Side-chain edits in a minibinder against a rhodanese domain

The target is the rhodanese domain of tRNA 2-selenouridine synthase from Nitrosomonas europaea.

Target sequence: FIADTPLIDVRAPVEFTQGSLPGAVNLPILNDEERALVGTTYKQQGSEAAIKLGYEMVSGSVKQNRLQQWLDFIHQHPRAILYCFRGGKRSQITQQWLRDTGIDSPLITGGYKRARQFLISTID

Starting binder sequence: SKAEKEAAKIIENLVIASAKEIFDILKANGGKESKEVKKEIAKVHKRFVKEAKKVDPNVDVKEILDEAKFLVAMAMDIKDDDDNQ

Co-folded model of the target and the binder:
């Protein structure tokens, strides 16, 4: 049952606060400020500027610190499952970075959106 | 040193340029990774690694490839949000 499963929500904190799966911890790949800034840059200046900004914000020690937070959680909860809103890019990036360290954490198919719909329709 | 800082900046620009090129490939193909799209992406990665090694033969190939992959995925995720607004 999803409610008893250790879950990592890789969405931005504002998304997590608006609604999350029971028992999930929020370990975001991009925080609220970073996601907003990259999104604004993408709209105003295009994809190359957004990519450059992403490099400046989330590389080197920042990337490693976020990876370490996921590893620390998975060390405590080896069966942890990753999710984002629709099973999209953020959870796939997290899964890939973890796989590069030898850890294969699964994703929730359909993400928070599908899991929430299932949970609302089914009471355990 | 100044030479080491210059090499690092060149490699940073290579990471950004390769991510942009791959992002454009994915965008032109609706975000889908067909067999042919994967081959195109692999060619960009191979060229990028070759160019990076010319600048610094000791470059951490895995690290710079991971950086490029992250940037592509981030940009695609941002594009998805923009498309759905």
């Amino acid at each position: 049952f999803i409610a008893d499963t250790p879950l990592i929500d890789v969405r931005a904190p504002v998304e997590f606060t608006q609604g999350s799966l029971p028992g999930a911890v929020n370990l975001p790949i991009l925080n609220d400020e970073e996601r907003a800034l990259v999104g604004t840059t993408y709209k105003q200046q295009g994809s190359e500027a957004a990519i450059k900004l992403g490099y400046e914000m989330v590389s080197g020690s920042v990337k490693q610190n976020r990876l370490q937070q996921w590893l620390d959680f998975i060390h405590q909860h080896p069966r942890a499952i990753l999710y984002c809103f629709r099973g999209g890019k953020r959870s796939q990036i997290t899964q890939q970075w973890l796989r590069d360290t030898g850890i294969d954490s699964p994703l929730i198919t359909g993400g928070y959106k599908r899991a929430r719909q299932f949970l609302i329709s089914t009471i355990d | 040193s100044k030479a080491e800082k210059e090499a690092a900046k060149i490699i940073e620009n290579l990471v950004i340029a390769s991510a942009k090129e791959i992002f454009d490939i994915l965008k032109a193909n609706g975000g889908k990774e067909s067999k042919e799209v994967k081959k195109e992406i692999a060619k960009v990665h191979k060229r990028f690694v070759k160019e990076a090694k010319k600048v610094d033969p000791n470059v951490d190939v895995k690290e710079i490839l991971d950086e490029a992959k992250f940037l592509v995925a981030m940009a695609m995720d941002i594009k998805d949000d923009d498309d759905n607004q």

All structures and binding effects described here were inferred by computation, not observed in experiments.

1. The first mutant introduced Glu67Met into helix 3 of the starting binder, which served as the initial template. Glu67 had only grazed the target's Tyr55, Ser59, Gly60 and Lys63. The edit was expected to enhance affinity. Met67 rested against Tyr55 and Ser59, probably because a flexible, nonpolar chain suits the tyrosine ring better than a carboxylate does. The binder's Asp66 also gained a salt bridge to target Lys63. This mutant became the template.

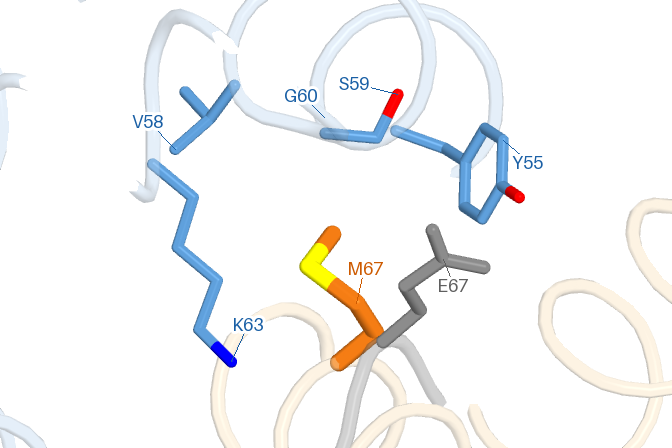
Glu67Met beside target Tyr55, Val58, Ser59, Gly60 and Lys63, with the old side chain gray, the new one orange and target residues blue. The close-ups each come from a single predicted structure, whose polar contacts are dashed; the text counts only contacts that most of the models share.

2. Glu33Gln removed the charge from a binder loop residue that had no consistent contact with the target. Predicted affinity fell sharply. Gln33 found no steady partner either, but the binder sat differently and its Asp66 lost contact with target Lys63 and Trp97. Local contacts did not explain the change, and Glu33 was retained.

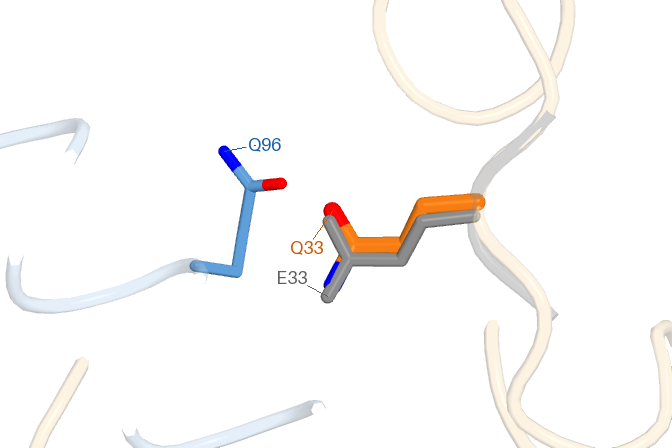
Glu33Gln with target Gln96, the old binder overlaid on the new pose.

3. Glu63Lys reversed a charge in helix 3, where the binder's Glu63 lay against the target's Lys63 and formed a salt bridge with it. The predicted effect was strongly negative, and the edit was discarded. The new lysine merely brushed target Gln64, the binder moved, and its Phe70 lost contact with target Leu30 and Ile93. Repulsion between the two lysines was a likely cause.

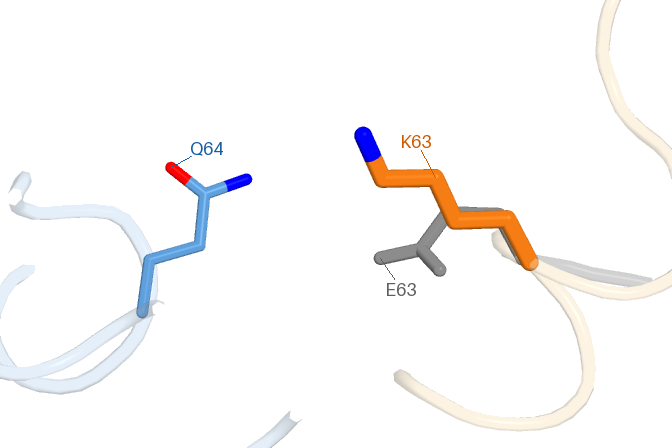
Glu63Lys with target Gln64, the old binder overlaid on the new pose.

4. Ala73Val enlarged a helix 3 residue that touched the target's Lys89 and Ile93. This edit was predicted to stabilize the complex. Valine kept the same partners, so its two extra methyl groups presumably fitted more closely against the isoleucine and the hydrocarbon part of the lysine. The template now carried both Met67 and Val73.

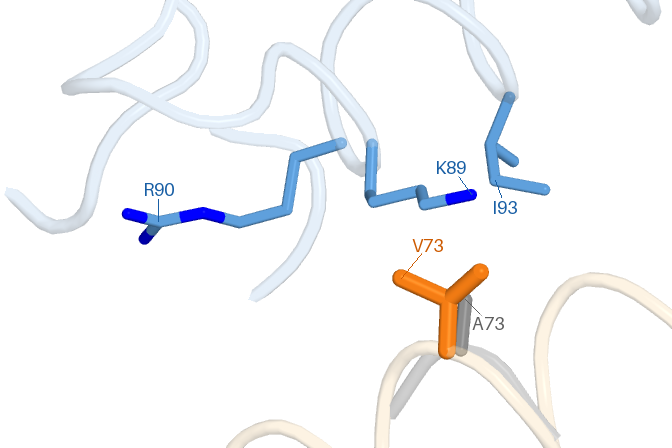
Ala73Val beside target Lys89, Arg90 and Ile93.

5. Asp66Gln replaced a helix 3 acid that paired with target Lys63 and touched Trp97, but also lay near the similarly charged Asp100. Predicted affinity was essentially unchanged. Gln66 formed hydrogen bonds to Lys63 and Asp100 and stayed against Trp97. The relief of repulsion may have been offset by the loss of the salt bridge. The template kept Asp66.

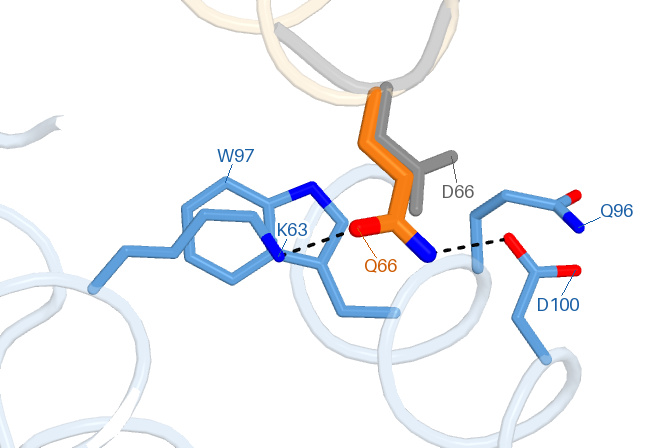
Asp66Gln beside target Lys63, Gln96, Trp97 and Asp100.

6. Met67Phe put an aromatic ring in place of the methionine lying against target Tyr55 and Ser59. The predicted effect was neutral, so Met67 stayed. Phe67 kept both contacts and also reached target Val58, Lys63 and Trp97. The site evidently had room for a larger hydrophobic group, although methionine may already have supplied most of the available benefit.

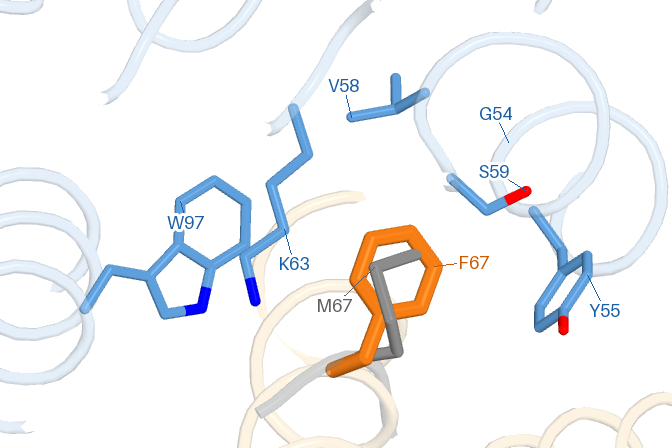
Met67Phe beside target Gly54, Tyr55, Val58, Ser59, Lys63 and Trp97.

7. Glu63Asp shortened the binder acid that lay along target Lys63 and paired with its charge. Little change in affinity was expected, and the template was left as it was. Asp63 preserved the salt bridge but no longer lay along the lysine, suggesting that the extra methylene of glutamate contributed little.

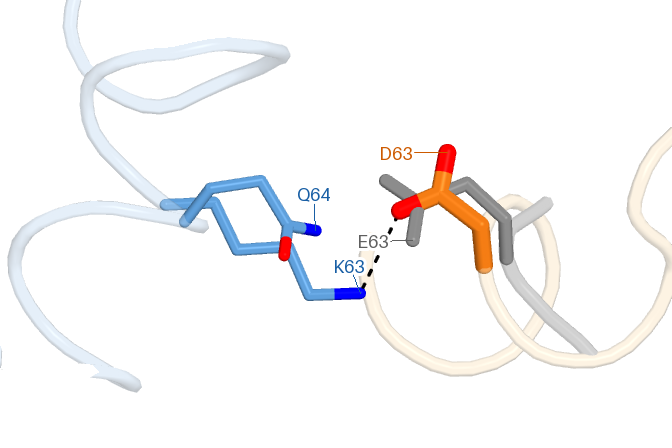
Glu63Asp beside target Lys63 and Gln64.

8. Leu71Tyr altered a helix 3 residue seated against the target's Ile51, Gly54 and Tyr55. The edit was predicted to destabilize the complex severely and was dropped. Tyr71 kept those neighbors and added a hydrogen bond to the backbone of target Val58, while the binder's Lys20 lost its contacts with target Ser47 and Ile51. The long, rigid ring probably crowded a site that leucine fitted well, at a cost the new bond could not repay.

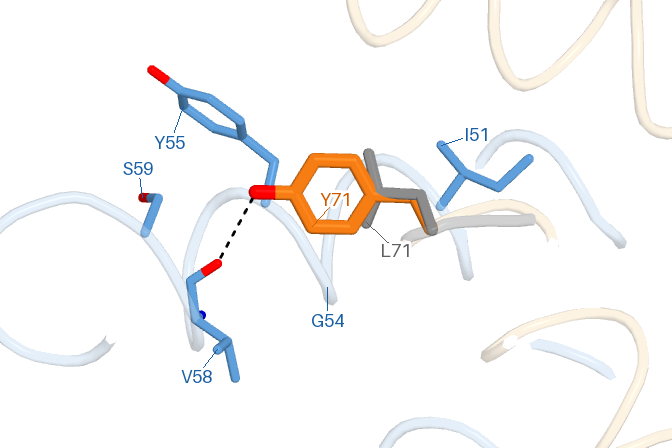
Leu71Tyr beside target Ile51, Gly54, Tyr55, Val58 and Ser59.

9. Glu63Tyr exchanged the binder's salt-bridging partner of target Lys63 for an uncharged aromatic residue. Predicted affinity held about level, and Glu63 remained in the template. Tyr63 lay against the lysine and formed a hydrogen bond to the backbone of target Gly60. The salt bridge therefore seemed replaceable, which suggested that the lysine mutant at this position had suffered mainly from its positive charge.

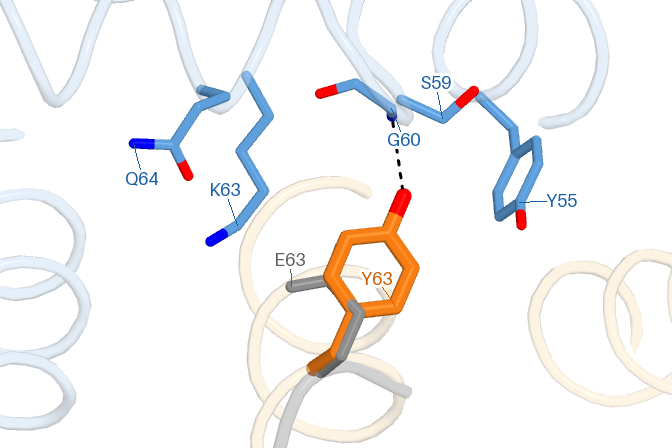
Glu63Tyr beside target Tyr55, Ser59, Gly60, Lys63 and Gln64.

10. Phe23Ile removed a helix 1 ring that contacted the target's Tyr42 and Ser47. This mutant was expected to have reduced affinity and was set aside. Ile23 touched target Ile51 instead, and the binder lost the contacts of Ile16 with Tyr55, Lys20 with Ser47, and Ala75 with Ile51. Isoleucine, which branches close to the backbone, may have had the wrong shape to reach toward Tyr42.

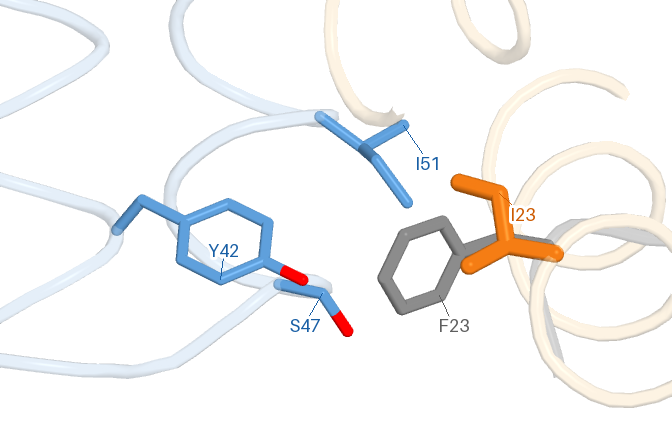
Phe23Ile beside target Tyr42, Ser47 and Ile51.

11. Met67Ser substituted a small polar residue for the methionine covering target Tyr55 and Ser59. Predicted affinity fell, and methionine was kept. Ser67 made only glancing contact with Tyr55. Since glutamate and serine both fared worse than methionine, whereas phenylalanine matched it, this position appeared to need a sizable nonpolar side chain.

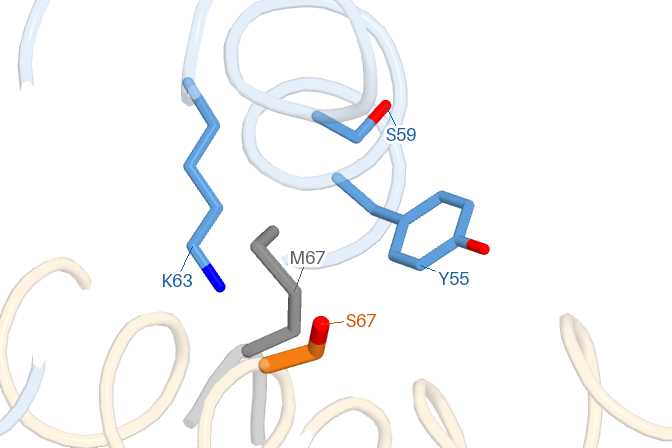
Met67Ser beside target Tyr55, Ser59 and Lys63.

12. Ala19Gly deleted a methyl group from helix 1, at a position only lightly in contact with target Ile51. The predicted effect was large and negative, so Ala19 stayed. Gly19 remained at the fringe of Ile51, while the binder's Lys20 lost its hydrogen bond to target Ser47 and its Asp82 parted from Tyr42. So faint a direct contact hardly explained the result; more plausibly, glycine weakened the helix or the binder's internal packing.

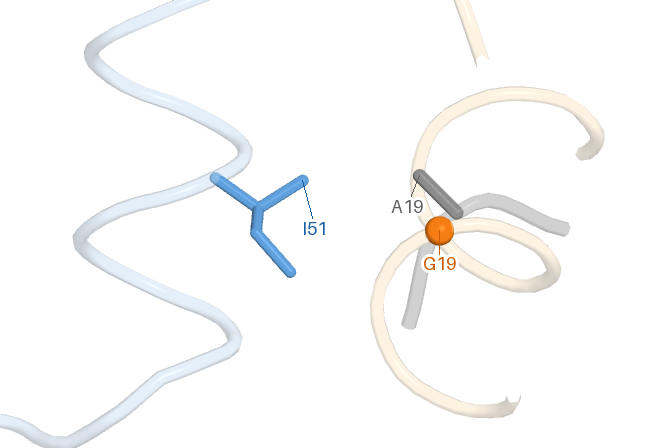
Ala19Gly beside target Ile51.

13. Phe70Trp enlarged the helix 3 ring lodged among the target's Ile29, Leu30, Val58, Ile93 and Trp97. The edit was expected to reduce affinity greatly and was not adopted. Trp70 touched the same residues, and the binder's Lys62 even gained a salt bridge to target Asp100, although its Lys20 lost the bond to Ser47. These contacts offered no clear explanation, but the indole may have been too bulky for a hydrophobic pocket that phenylalanine already filled.

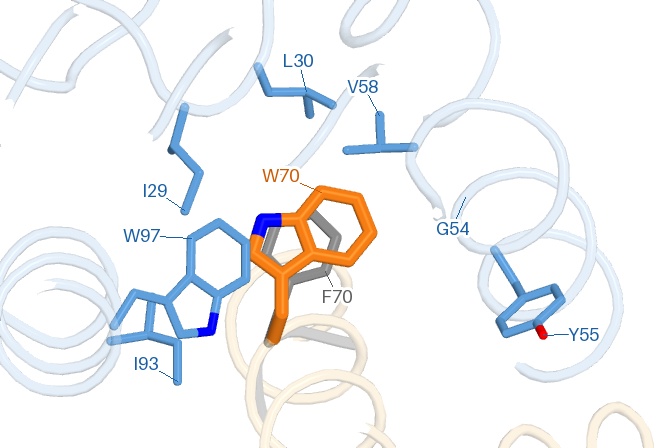
Phe70Trp beside target Ile29, Leu30, Gly54, Tyr55, Val58, Ile93 and Trp97.

14. Glu12Ala truncated a helix 1 residue that leaned on target Tyr55 and lay near the negatively charged Glu56. The complex was predicted to be destabilized, and Glu12 was retained. Ala12 still touched Tyr55 and removed the pairing of like charges. Any relief was apparently outweighed, perhaps because the longer glutamate had covered more of the ring or supported the binder's own fold.

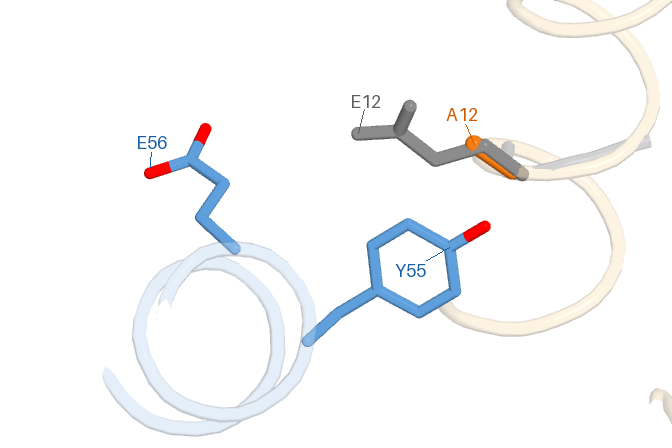
Glu12Ala beside target Tyr55 and Glu56.

15. Ile78Val trimmed a helix 3 side chain that met the target's Arg35, Val38, Gly39 and Tyr42. The predicted effect was negligible, and the template kept isoleucine. Val78 lost contact with Arg35 but held the others, implying that the smaller branched residue preserved the more useful part of the packing.

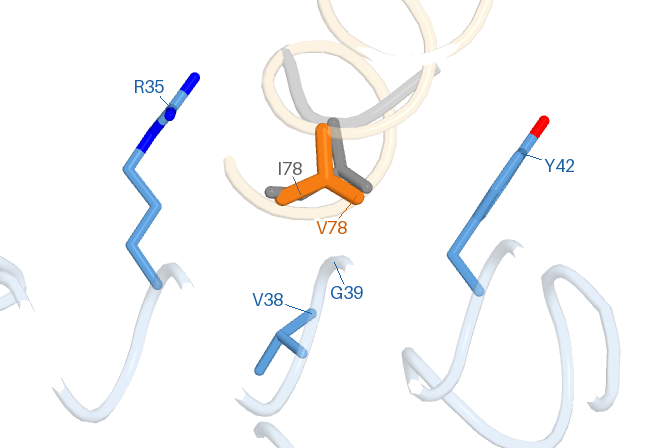
Ile78Val beside target Arg35, Val38, Gly39 and Tyr42.

16. Phe23Leu placed leucine where the phenylalanine met target Tyr42 and Ser47. Predicted affinity stayed about the same, and Phe23 was kept. Leu23 only skimmed Tyr42, Ser47 and Ile51, while the binder's Lys27 gained a hydrogen bond to Tyr42. The contacts lost elsewhere matched those lost with isoleucine, so they could not alone explain that mutant's decline. Leucine's branching farther from the backbone, or the new hydrogen bond, may have made the difference.

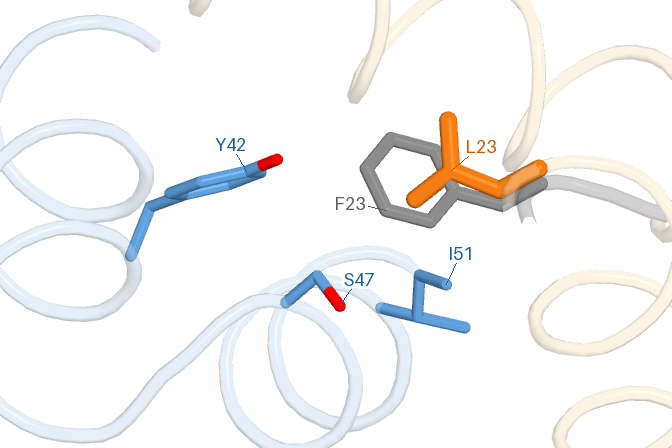
Phe23Leu beside target Tyr42, Ser47 and Ile51.

17. Asp77Glu lengthened a helix 3 acid that, in the template, made only marginal contact with the target's Arg35 and Arg90. Predicted affinity rose. Glu77 lay against Arg86 and Arg90 and formed a salt bridge with Arg90, while the binder's Asp81 gained one with Arg86. The added methylene probably carried the carboxylate farther into this basic patch. The edit was carried forward.

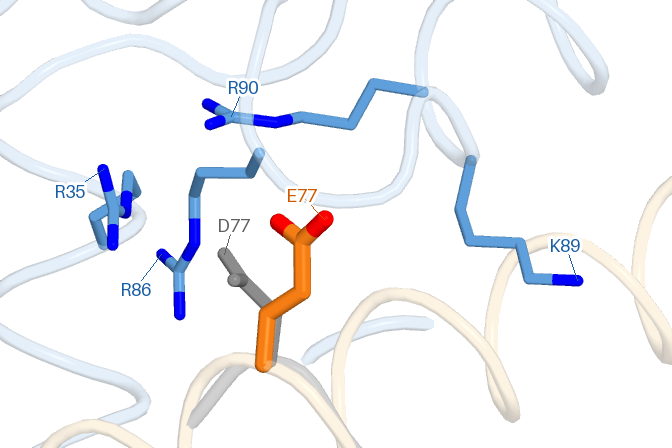
Asp77Glu beside target Arg35, Arg86, Lys89 and Arg90.

The best design combined Glu67Met, Ala73Val and Asp77Glu. Its predicted affinity was far above that of the starting binder, and its interface was modelled with confidence.

Final binder sequence: SKAEKEAAKIIENLVIASAKEIFDILKANGGKESKEVKKEIAKVHKRFVKEAKKVDPNVDVKEILDMAKFLVVMAMEIKDDDDNQ

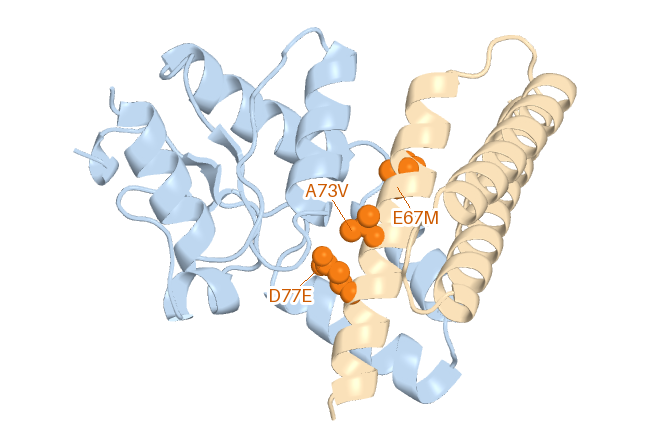
The final complex, with the target pale blue, the binder pale orange and the side chains that differ from the start as orange spheres.

The predictions favored a closely fitted hydrophobic face on binder helix 3. This meant Phe70 in the pocket around target Val58, Ile93 and Trp97, Leu71 against target Ile51, Gly54 and Tyr55, and Val73 against target Ile93. Binder position 67 needed methionine or phenylalanine beside target Tyr55, and position 78 accepted isoleucine or valine beside target Tyr42. Met74 also lay in this face but was not varied. On helix 1, the preferred residues were glutamate at 12, alanine at 19, and phenylalanine or leucine at 23.

Around this core, the predictions favored acids facing the target's basic residues, notably Glu77 at Arg86 and Arg90, supported by Asp81. They also favored keeping the loop's Glu33, which paired with target Lys89 in the final model. Binder position 63 tolerated glutamate, aspartate or tyrosine, and position 66 aspartate or glutamine. The changes to avoid, by these computations, were a positive charge opposite target Lys63, bulkier aromatics at binder positions 70 and 71, a small or charged polar residue at 67, isoleucine at 23 and glycine at 19.